# Antibody replacements against a stress-response A/B barrel protein

The target is a bacterial stress-response A/B barrel domain-containing protein.

Target sequence: MIRHILLIAFKAGTQADDIAAVRAAFLDIPARVNGVVAVEWGQNDSPWGRAEGFTHSVLMTFADEAARQRYLPHPDHEALKAIFRPVLDRIIVLDYTLQAKDAVSL

Starting antibody Fv, numbered sequentially along each chain: VH: EVTLKESGPALVKPTQTLTLTCTFSGFSSDDTRFVVGWIRQPPGKALEWLANILPGDMKAYNPSLKNRLTISKDTSKNQVVLTMTNMDPVDTATYYCARLGSFADEVWGQGTMVTVSS VL: DIQMTQSPSSLSASVGDRVTITCLASEDIDDDLAWYQQKPGKAPKLLIYAASYLQSGVPSRFSGSGSGTDYTLTISSLQPEDFATYYCQQNKSYPYTFGGGTKVEIK

Predicted complex (target, then binder):
């Protein structure tokens, strides 16, 4: 499994309805793109004072490398980018492949 | 089957407001992937992107047109409307509407020619 | 705004020739590039998206390559029906912008 993590800062003055449309487009991805097994959307509520202006995060999980490769050029990913970019100020993207040795289950 | 068709005046006078209507079928304006855009092409010249309407009534405009553009949708009529103010002869072009966003589903209208002259 | 510089502006070639059209972006567009074909009196038709991915129903003689700022459309063996004007378009950022076009004439 592969984690795809986005930290999102929206442009100043972005409306709540616009953010909701971006959220809906992200959450719809698993139904449209084979091999995207999970999408999470979160509003940053960190109390640590280290947000650096990032207000939202998306955590996407791919089943494997083949799923990630299908996603990159996928038409539904292209449509998502067209919806997201008008309101996007900054983004940080971090990916990693899950290894059994790098996780601890409770 | 997805279709889009442009309608509006073939001739406008300088300073008038142009209103173009894109009537579409075969897809829903309530889709989370709804993207319809307008593109124009002056005779013998390159394509120029004008505006997109996006989900949640989100809009994007070409800033080179200096707030002359307004895009909107009418979900009850399956229409997207483009308004362009203060028309000038340089705005003479074929105007296209298109379903955009998803390349697999991209469809263009046939275009409508708009001439701006006295 | 991202400017797209397309070359050549026109070319003439024979059936069976390999044709190459180039597109230069004013900044890195991260493969967010489409190629369109337009025949006289018709709307543009999408050929290639994401720099190198062939749209459904497009003949395999069309291919796209490149990265960063430099992109290429190749027609491996030109056919009579390929006479048209070709446009690149970036969709990295708004406003979306097109190249100036390349008119391909068949001898």
């Amino acid at each position: 499994m592969i984690r795809h993590i986005l930290l999102i800062a929206f442009k100043a003055g972005t409306q709540a309805d616009d953010i909701a449309a971006v959220r809906a487009a992200f959450l719809d991805i698993p139904a449209r793109v084979n091999g995207v097994v999970a999408v999470e959307w979160g509003q940053n509520d960190s109390p640590w004072g280290r947000a650096e202006g990032f207000t939202h995060s998306v955590l996407m999980t791919f089943a494997d490398e083949a799923a990630r490769q299908r996603y990159l050029p996928h038409p539904d990913h292209e449509a998502l980018k067209a919806i997201f970019r008008p309101v996007l100020d900054r983004i940080i993207v971090l990916d990693y492949t899950l290894q059994a040795k790098d996780a601890v289950s409770l | 089957e997805v279709t889009l068709k442009e309608s509006g005046p073939a001739l406008v006078k300088p300073t008038q407001t142009l209103t173009l209507t894109c009537t579409f079928s075969g897809f829903s304006s309530d889709d989370t992937r709804f993207v319809v855009g307008w593109i124009r092409q002056p005779p013998g010249k390159a394509l120029e992107w004008l505006a997109n309407i996006l989900p949640g009534d989100m809009k994007a405009y070409n800033p080179s047109l200096k707030n002359r553009l307004t895009i909107s949708k009418d979900t009850s009529k399956n229409q997207v409307v483009l308004t362009m103010t203060n028309m000038d002869p340089v705005d003479t072009a074929t105007y296209y509407c298109a379903r955009l966003g998803s390349f697999a589903d991209e469809v263009w209208g046939q275009g409508t020619m708009v001439t701006v002259s006295s | 705004d991202i400017q797209m510089t397309q070359s050549p502006s026109s070319l003439s070639a024979s059936v069976g020739d390999r044709v190459t059209i180039t597109c230069l972006a004013s900044e890195d567009i991260d493969d967010d590039l489409a190629w369109y074909q337009q025949k006289p009196g018709k709307a543009p038709k999408l050929l290639i998206y994401a720099a190198s991915y062939l749209q459904s129903g497009v003949p395999s003689r069309f291919s796209g390559s490149g990265s960063g700022t430099d992109y290429t459309l190749t027609i491996s063996s030109l056919q009579p029906e390929d006479f048209a004007t070709y446009y690149c378009q970036q969709n990295k950022s708004y406003p979306y912008t097109f190249g100036g076009g390349t008119k391909v004439e068949i001898k």

All structures and binding changes here are computational predictions that no measurement has confirmed.

## VH p.Met58Lys with VL p.Lys92Trp/p.Tyr96Phe

What would you expect from these three replacements together? Expect weaker binding, most likely.

VH Met58 starts against target Asp18, Ile83 and Pro86. The VL Lys92 backbone hydrogen-bonds to target Arg85, and VL Tyr96 grazes target Ala82. Lysine at VH 58 may put a charge on a largely nonpolar patch, but the design cannot be placed reliably and no replacement can be blamed alone. The starting design remains the current lead.

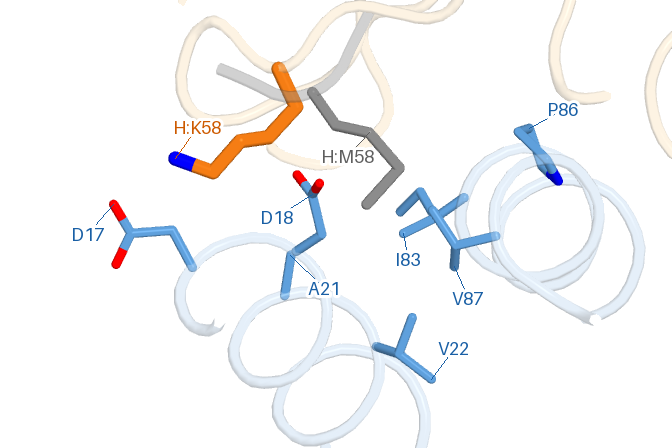
VH p.Met58Lys, with the old side chain gray, the new one orange, and target residues including Asp18, Ile83 and Pro86 blue. Dashes in these pictures mark polar contacts in a single prediction; a bond that most other predictions lack is treated as absent in the text.

## VH p.Leu54Ile

Is VH p.Leu54Ile likely to hurt the interaction? Yes, it is predicted to hurt.

VH Leu54 rests on target Ile83. Isoleucine has the same size but branches nearer the backbone, which may spoil the local fit. No dependable model of the new contacts exists to check this.

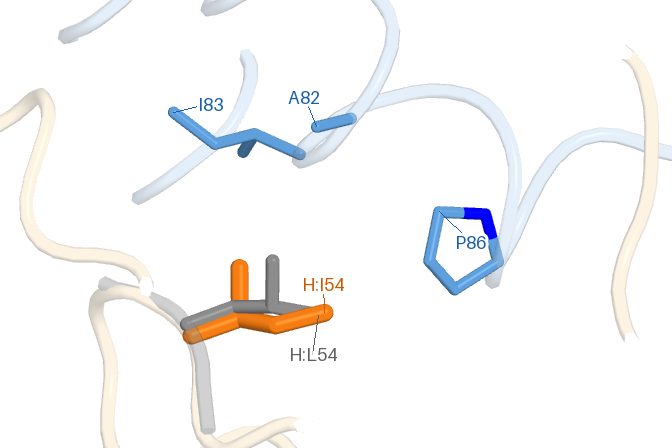
VH p.Leu54Ile with target Ala82, Ile83 and Pro86.

## VH p.Pro55Val

Could VH p.Pro55Val give a tighter hold on the target? No, the predicted hold is looser.

VH Pro55 also lies against target Ile83. Valine keeps the nonpolar character but lacks the ring that restrains the backbone, so loop shape may matter here. Its own position is uncertain.

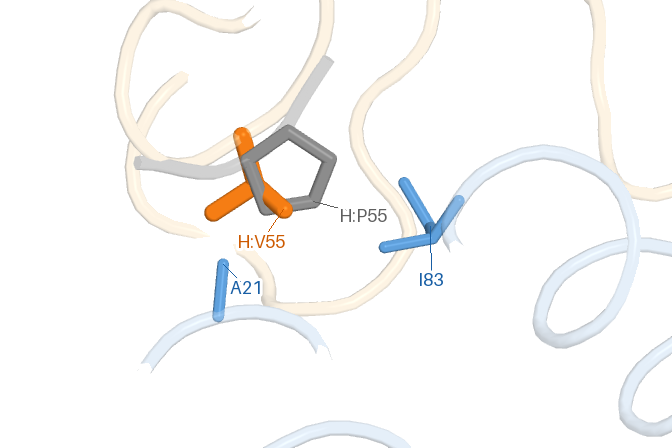
VH p.Pro55Val with target Ala21 and Ile83.

## VH p.Asp31Tyr/p.Met58Lys with VL p.Asn91Arg

How would you characterise the outcome of this combination? Predicted binding is impaired.

The replacements remove the acid through which VH Asp31 pairs with target Arg32, and again put lysine at the VH Met58 packing site. They also add positive charge at VL 91, whose backbone bonds to target Arg85. Any of these could hurt, and the new arrangement is unresolved.

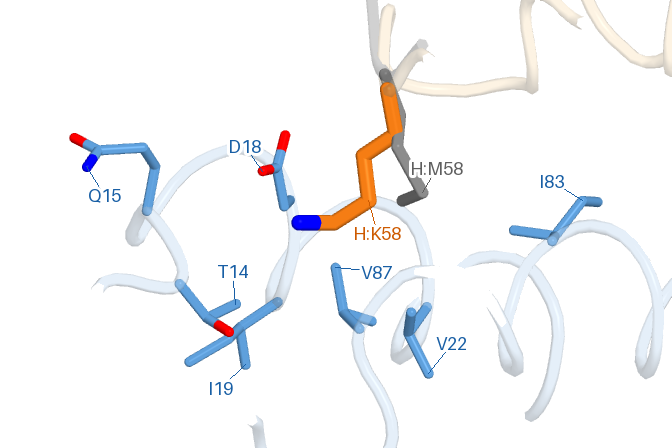
VH p.Met58Lys, laid onto the earlier design's pose, with target Asp18, Val22, Ile83 and Val87.

## VL p.Lys92Gln

What would you expect from VL p.Lys92Gln? Expect weaker binding, probably.

VL Lys92 bonds to target Arg85 through its backbone, with their positive charges close together. Glutamine should ease that repulsion and could keep the bond, so these contacts do not explain the result, and the new ones are uncertain.

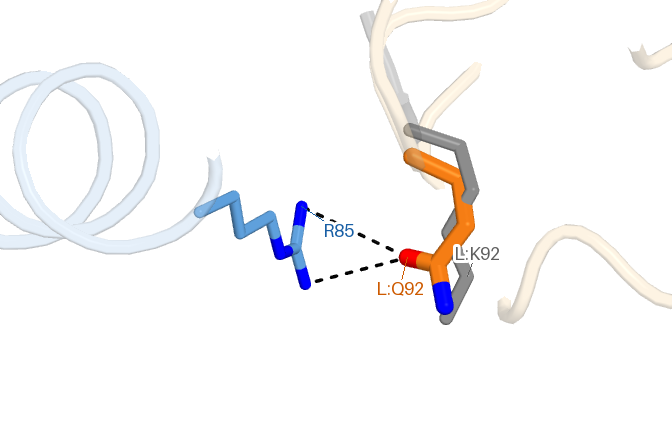
VL p.Lys92Gln with target Arg85.

## VH p.Ala60Met

Could you say whether VH p.Ala60Met is likely to hurt the interaction? It is actually predicted to help.

VH Ala60 makes no lasting contact, whereas methionine reaches target Pro86, and VH Met58 now also meets target Val87. Covering more nonpolar surface plausibly explains the gain. Elsewhere, VL Tyr94 loses its hydrogen bond to the target Ala82 backbone, and the VL Lys92 charge no longer sits near target Arg85. This design becomes the current lead.

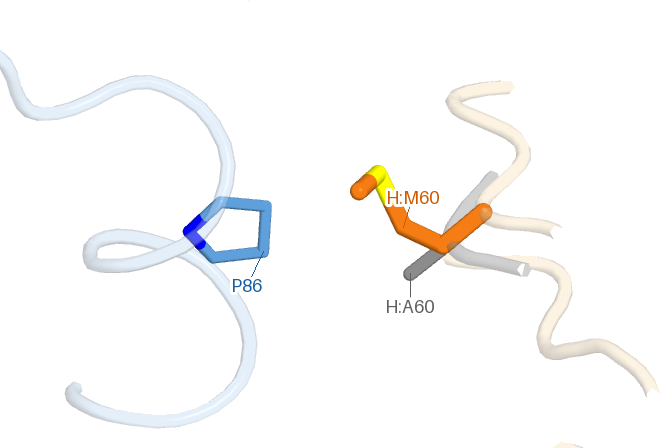
VH p.Ala60Met with target Pro86.

## VH p.Gly56Tyr

Could VH p.Gly56Tyr tighten the hold? No, a looser hold is predicted.

VH Gly56 only skims target Asp17, Asp18 and Ala21. There may be no room for a ring beside this helix, or the loop may need glycine's backbone freedom. The design yields no trustworthy structure to decide between them.

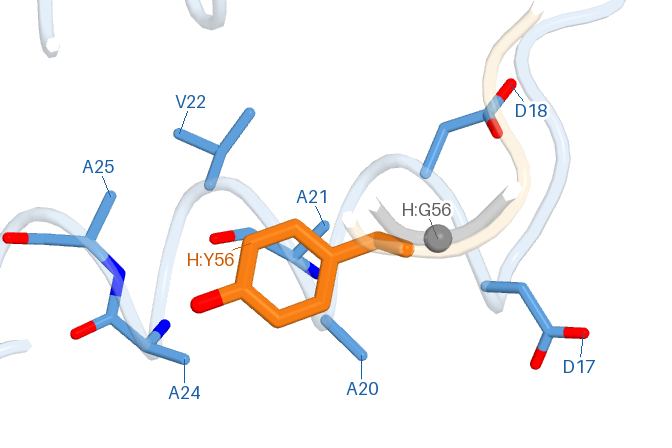
VH p.Gly56Tyr, laid onto the earlier design's pose, with target Asp17, Asp18 and Ala21.

## VL p.Lys92Glu

How would you characterise the outcome of VL p.Lys92Glu? Computed binding is impaired.

In the current lead, VL Lys92 only brushes target Arg85. Glutamate might seem a natural partner for arginine, but no reliable model shows such a pair. Both neutral and acidic replacements fall behind lysine, for reasons the contacts leave open.

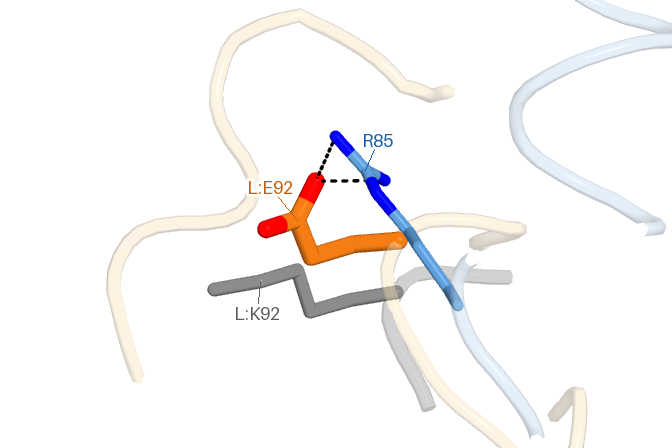
VL p.Lys92Glu with target Arg85.

## VH p.Leu54Val/p.Gly101Leu/p.Ser102Gly

What would you expect from these three VH replacements? Expect roughly unchanged binding.

VH Val54 keeps the contact with target Ile83, so early branching alone is unlikely to explain the isoleucine result. VH Leu101 trades glycine's backbone hydrogen bond with target Ala79 for packing against it. At VH 102, light contact shifts from target Pro75 and Ala79 to Glu78.

VH Val35 gains contact with target Ala82 and VL Yr49's ring and hydroxyl engage target Pro73, while VH Ala104 leaves target Pro75. Gains and losses may cancel, and the current lead stays.

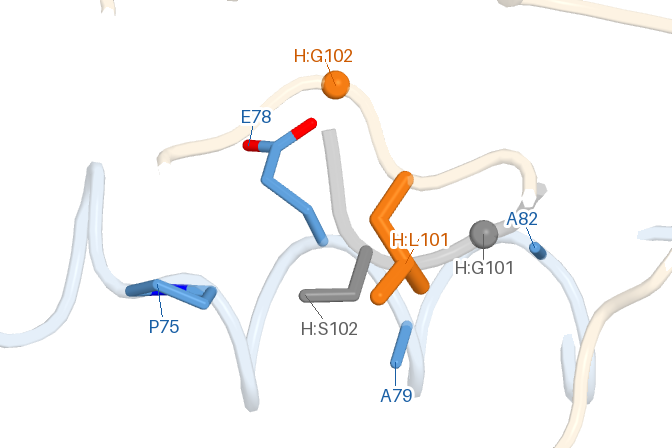
VH p.Gly101Leu/p.Ser102Gly with target Pro75, Glu78, Ala79 and Ala82.

## VL p.Tyr94Phe

Is VL p.Tyr94Phe likely to hurt the interaction? Yes, the predicted loss is large.

VL Tyr94 leans on target Pro86, and phenylalanine lacks only its hydroxyl. That group bonds to the target Ala82 backbone in the starting design, which suggests a role in anchoring the ring. However, the current lead lacks the bond and the new design has no settled placement, so the size of the loss is unexplained.

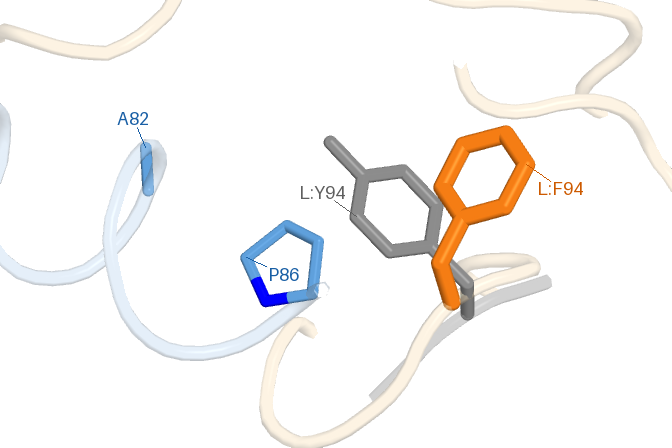
VL p.Tyr94Phe with target Ala82 and Pro86.

## VH p.Arg33Leu

Could VH p.Arg33Leu give a tighter hold? Yes, the modelled hold is tighter.

VH Arg33 lies against target Ala25, Arg32 and Ala79 and bonds to the Ala25 backbone, but its charge sits near that of Arg32. Leucine gives up the bond and nestles among target Arg32, Asp76, Ala79 and Ile83. Less repulsion and a better nonpolar fit probably account for the gain.

VH Ser102 also gains a hydrogen bond to target Asp76, while VH Met58 loses target Pro86 and Val87. VH Leu33 joins Met60 in the current lead.

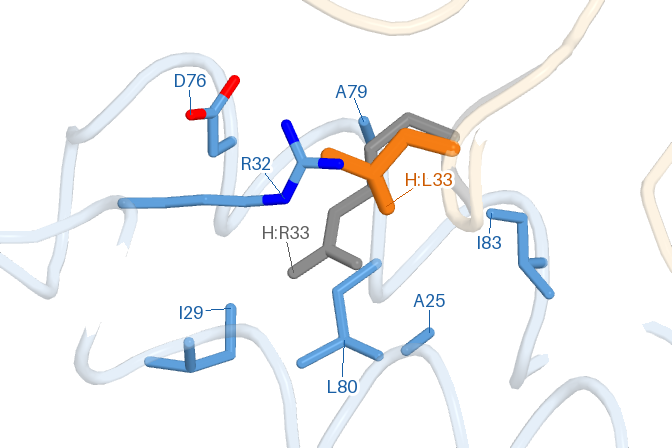
VH p.Arg33Leu with target Ala25, Arg32, Asp76, Ala79 and Ile83.

## VL p.Asn91Tyr

How would you characterise the outcome of VL p.Asn91Tyr? Predicted binding is improved.

VL Asn91 hardly reaches target Glu78 and Arg85 in the current lead. The longer tyrosine hydrogen-bonds to Glu78 while its backbone bonds to Arg85, so it appears to span a gap that asparagine leaves open. The replacement is carried forward.

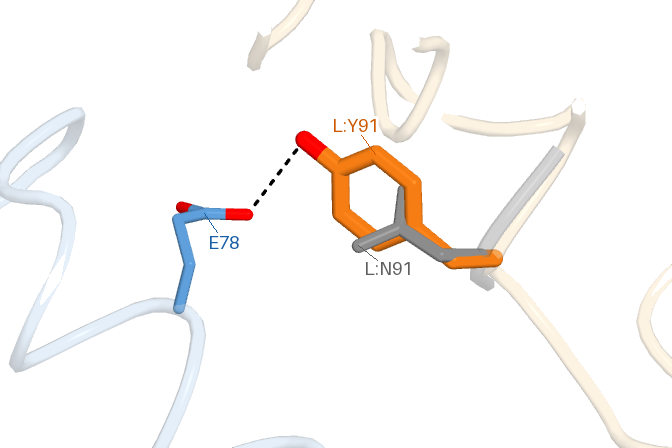
VL p.Asn91Tyr with target Glu78.

## VL p.Tyr94Met

What would you expect from VL p.Tyr94Met? Expect weaker binding, most likely.

The contact of VL Tyr94 with target Pro86 disappears, and methionine finds no steady partner. Together with the phenylalanine result, this suggests that nonpolar bulk is not enough and the site favors a ring bearing a hydroxyl.

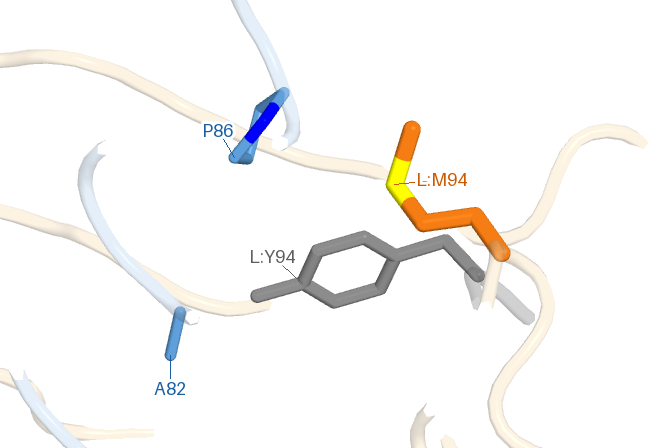
VL p.Tyr94Met with target Ala82 and Pro86.

## VL p.Asp32Ser

Is VL p.Asp32Ser likely to hurt? No, the predicted interaction stays about the same.

VL Asp32 forms salt bridges with target Lys81 and Arg85 but lies near the like-charged Glu78. Serine hydrogen-bonds to Arg85 and sheds both attraction and repulsion, which may balance out. The current lead keeps aspartate.

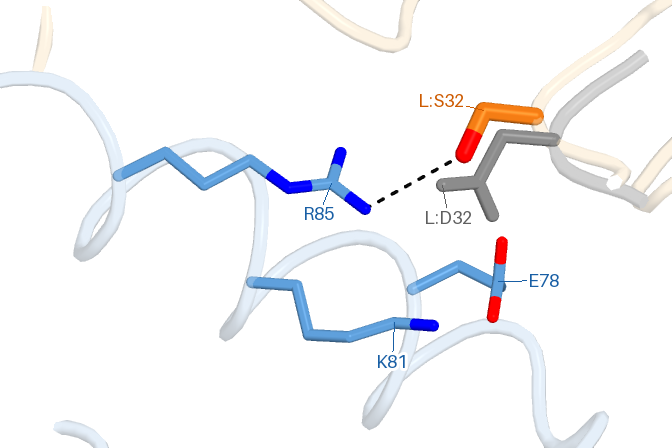
VL p.Asp32Ser with target Glu78, Lys81 and Arg85.

## VH p.Met60Val

Could VH p.Met60Val tighten the hold? No, the computed hold stays similar.

Valine still covers target Pro86, suggesting that either nonpolar side chain supplies the reach alanine lacks. VL Tyr94 regains its bond to the target Ala82 backbone as VL Tyr91 loses its bond to target Glu78. Methionine is retained.

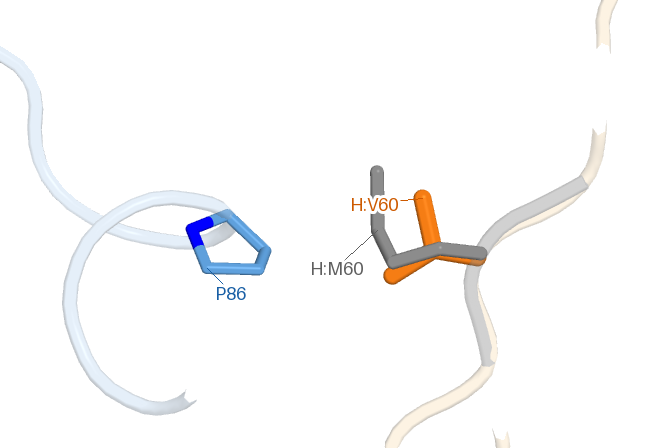
VH p.Met60Val with target Pro86.

## VH p.Ala104Asp

How would you characterise the outcome of VH p.Ala104Asp? Predicted binding is essentially unchanged.

Alanine and aspartate both sit against target Pro75, and the added charge finds no partner on the target. The position seems to tolerate an acid without profiting from it, and the current lead stands.

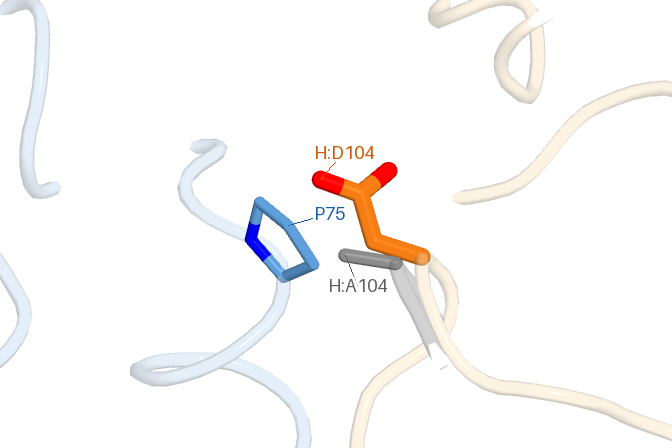
VH p.Ala104Asp with target Pro75.

## VH p.Pro55Phe

What would you expect from VH p.Pro55Phe? Expect weaker binding, probably.

Phenylalanine settles against target Ala21 and gives up proline's contact with target Ile83. Since valine also falls short, proline's compact shape and backbone restraint probably matter more than hydrophobicity alone.

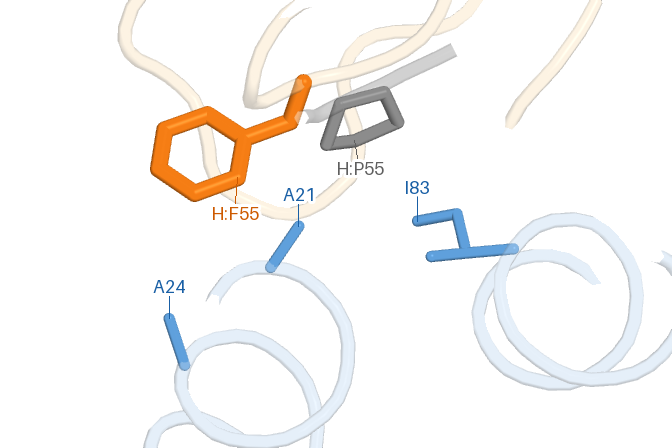
VH p.Pro55Phe with target Ala21, Ala24 and Ile83.

## VH p.Ala104Asp/p.Asp105Lys with VL p.Tyr96Trp

Is this combination likely to hurt the interaction? No, it is predicted to help greatly.

VH Asp105 sits near the like-charged target Asp76. Lysine turns that pairing into a salt bridge, although it comes close to target Arg32. VL Trp96 presses against target Ala82, which tyrosine only grazes. VH Asp104 keeps the contact with target Pro75 but brings its charge near Asp76.

Elsewhere, VH Ser102 meets target Pro75, VL Tyr94 bonds to the target Ala82 backbone, and VL Tyr91 swaps its hydrogen bond with target Glu78 for packing. Because VH p.Ala104Asp is neutral alone, the gain probably involves the lysine, the tryptophan or both, but neither is tested separately. All three replacements are kept.

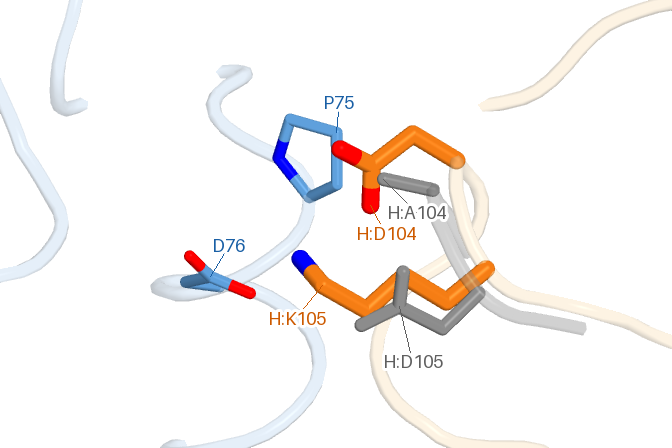
VH p.Ala104Asp/p.Asp105Lys with target Pro75 and Asp76.

## What this target wants from a binder

The best design carries VH p.Arg33Leu/p.Ala60Met/p.Ala104Asp/p.Asp105Lys and VL p.Asn91Tyr/p.Tyr96Trp. It is predicted to bind far better than the start, with a confidently modelled interface.

Final sequence: VH: EVTLKESGPALVKPTQTLTLTCTFSGFSSDDTLFVVGWIRQPPGKALEWLANILPGDMKMYNPSLKNRLTISKDTSKNQVVLTMTNMDPVDTATYYCARLGSFDKEVWGQGTMVTVSS VL: DIQMTQSPSSLSASVGDRVTITCLASEDIDDDLAWYQQKPGKAPKLLIYAASYLQSGVPSRFSGSGSGTDYTLTISSLQPEDFATYYCQQYKSYPWTFGGGTKVEIK

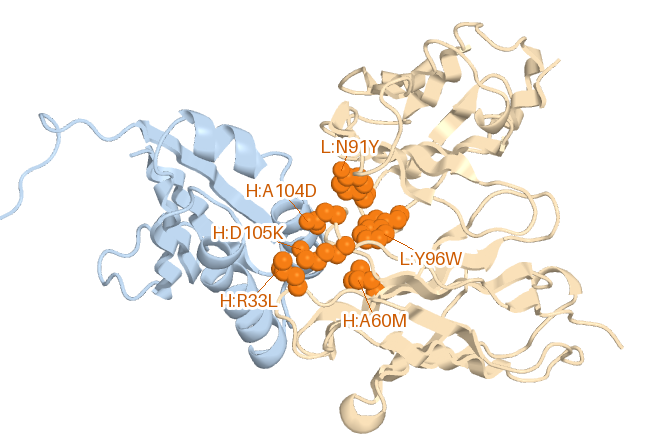
The whole final complex, with the target pale blue, the binder pale orange and side chains that differ from the start as orange spheres.

The predictions favor nonpolar cover over target Ala79, Ala82, Ile83 and Pro86. That means leucine at VH 33 and 54, proline at VH 55, and methionine or valine at VH 60. VH Met58 and VL Trp96 complete the cover, though their support comes only from combined replacements. Tyrosine is favored at VL 91, beside target Glu78, and especially at VL 94, beside target Ala82 and Pro86.

Around this patch, the best model pairs opposite charges: VH Asp31 with target Arg32, VH Lys105 with target Asp76, and VL Asp32 with target Lys81 and Arg85. Serine serves about as well at VL 32, and VH 104 tolerates alanine or aspartate.

The predictions disfavor arginine at VH 33, isoleucine at VH 54, tyrosine at VH 56, and the replacements tried for VH Pro55 and VL Tyr94. They also favor keeping VL Lys92, even though its charge looks mismatched beside target Arg85.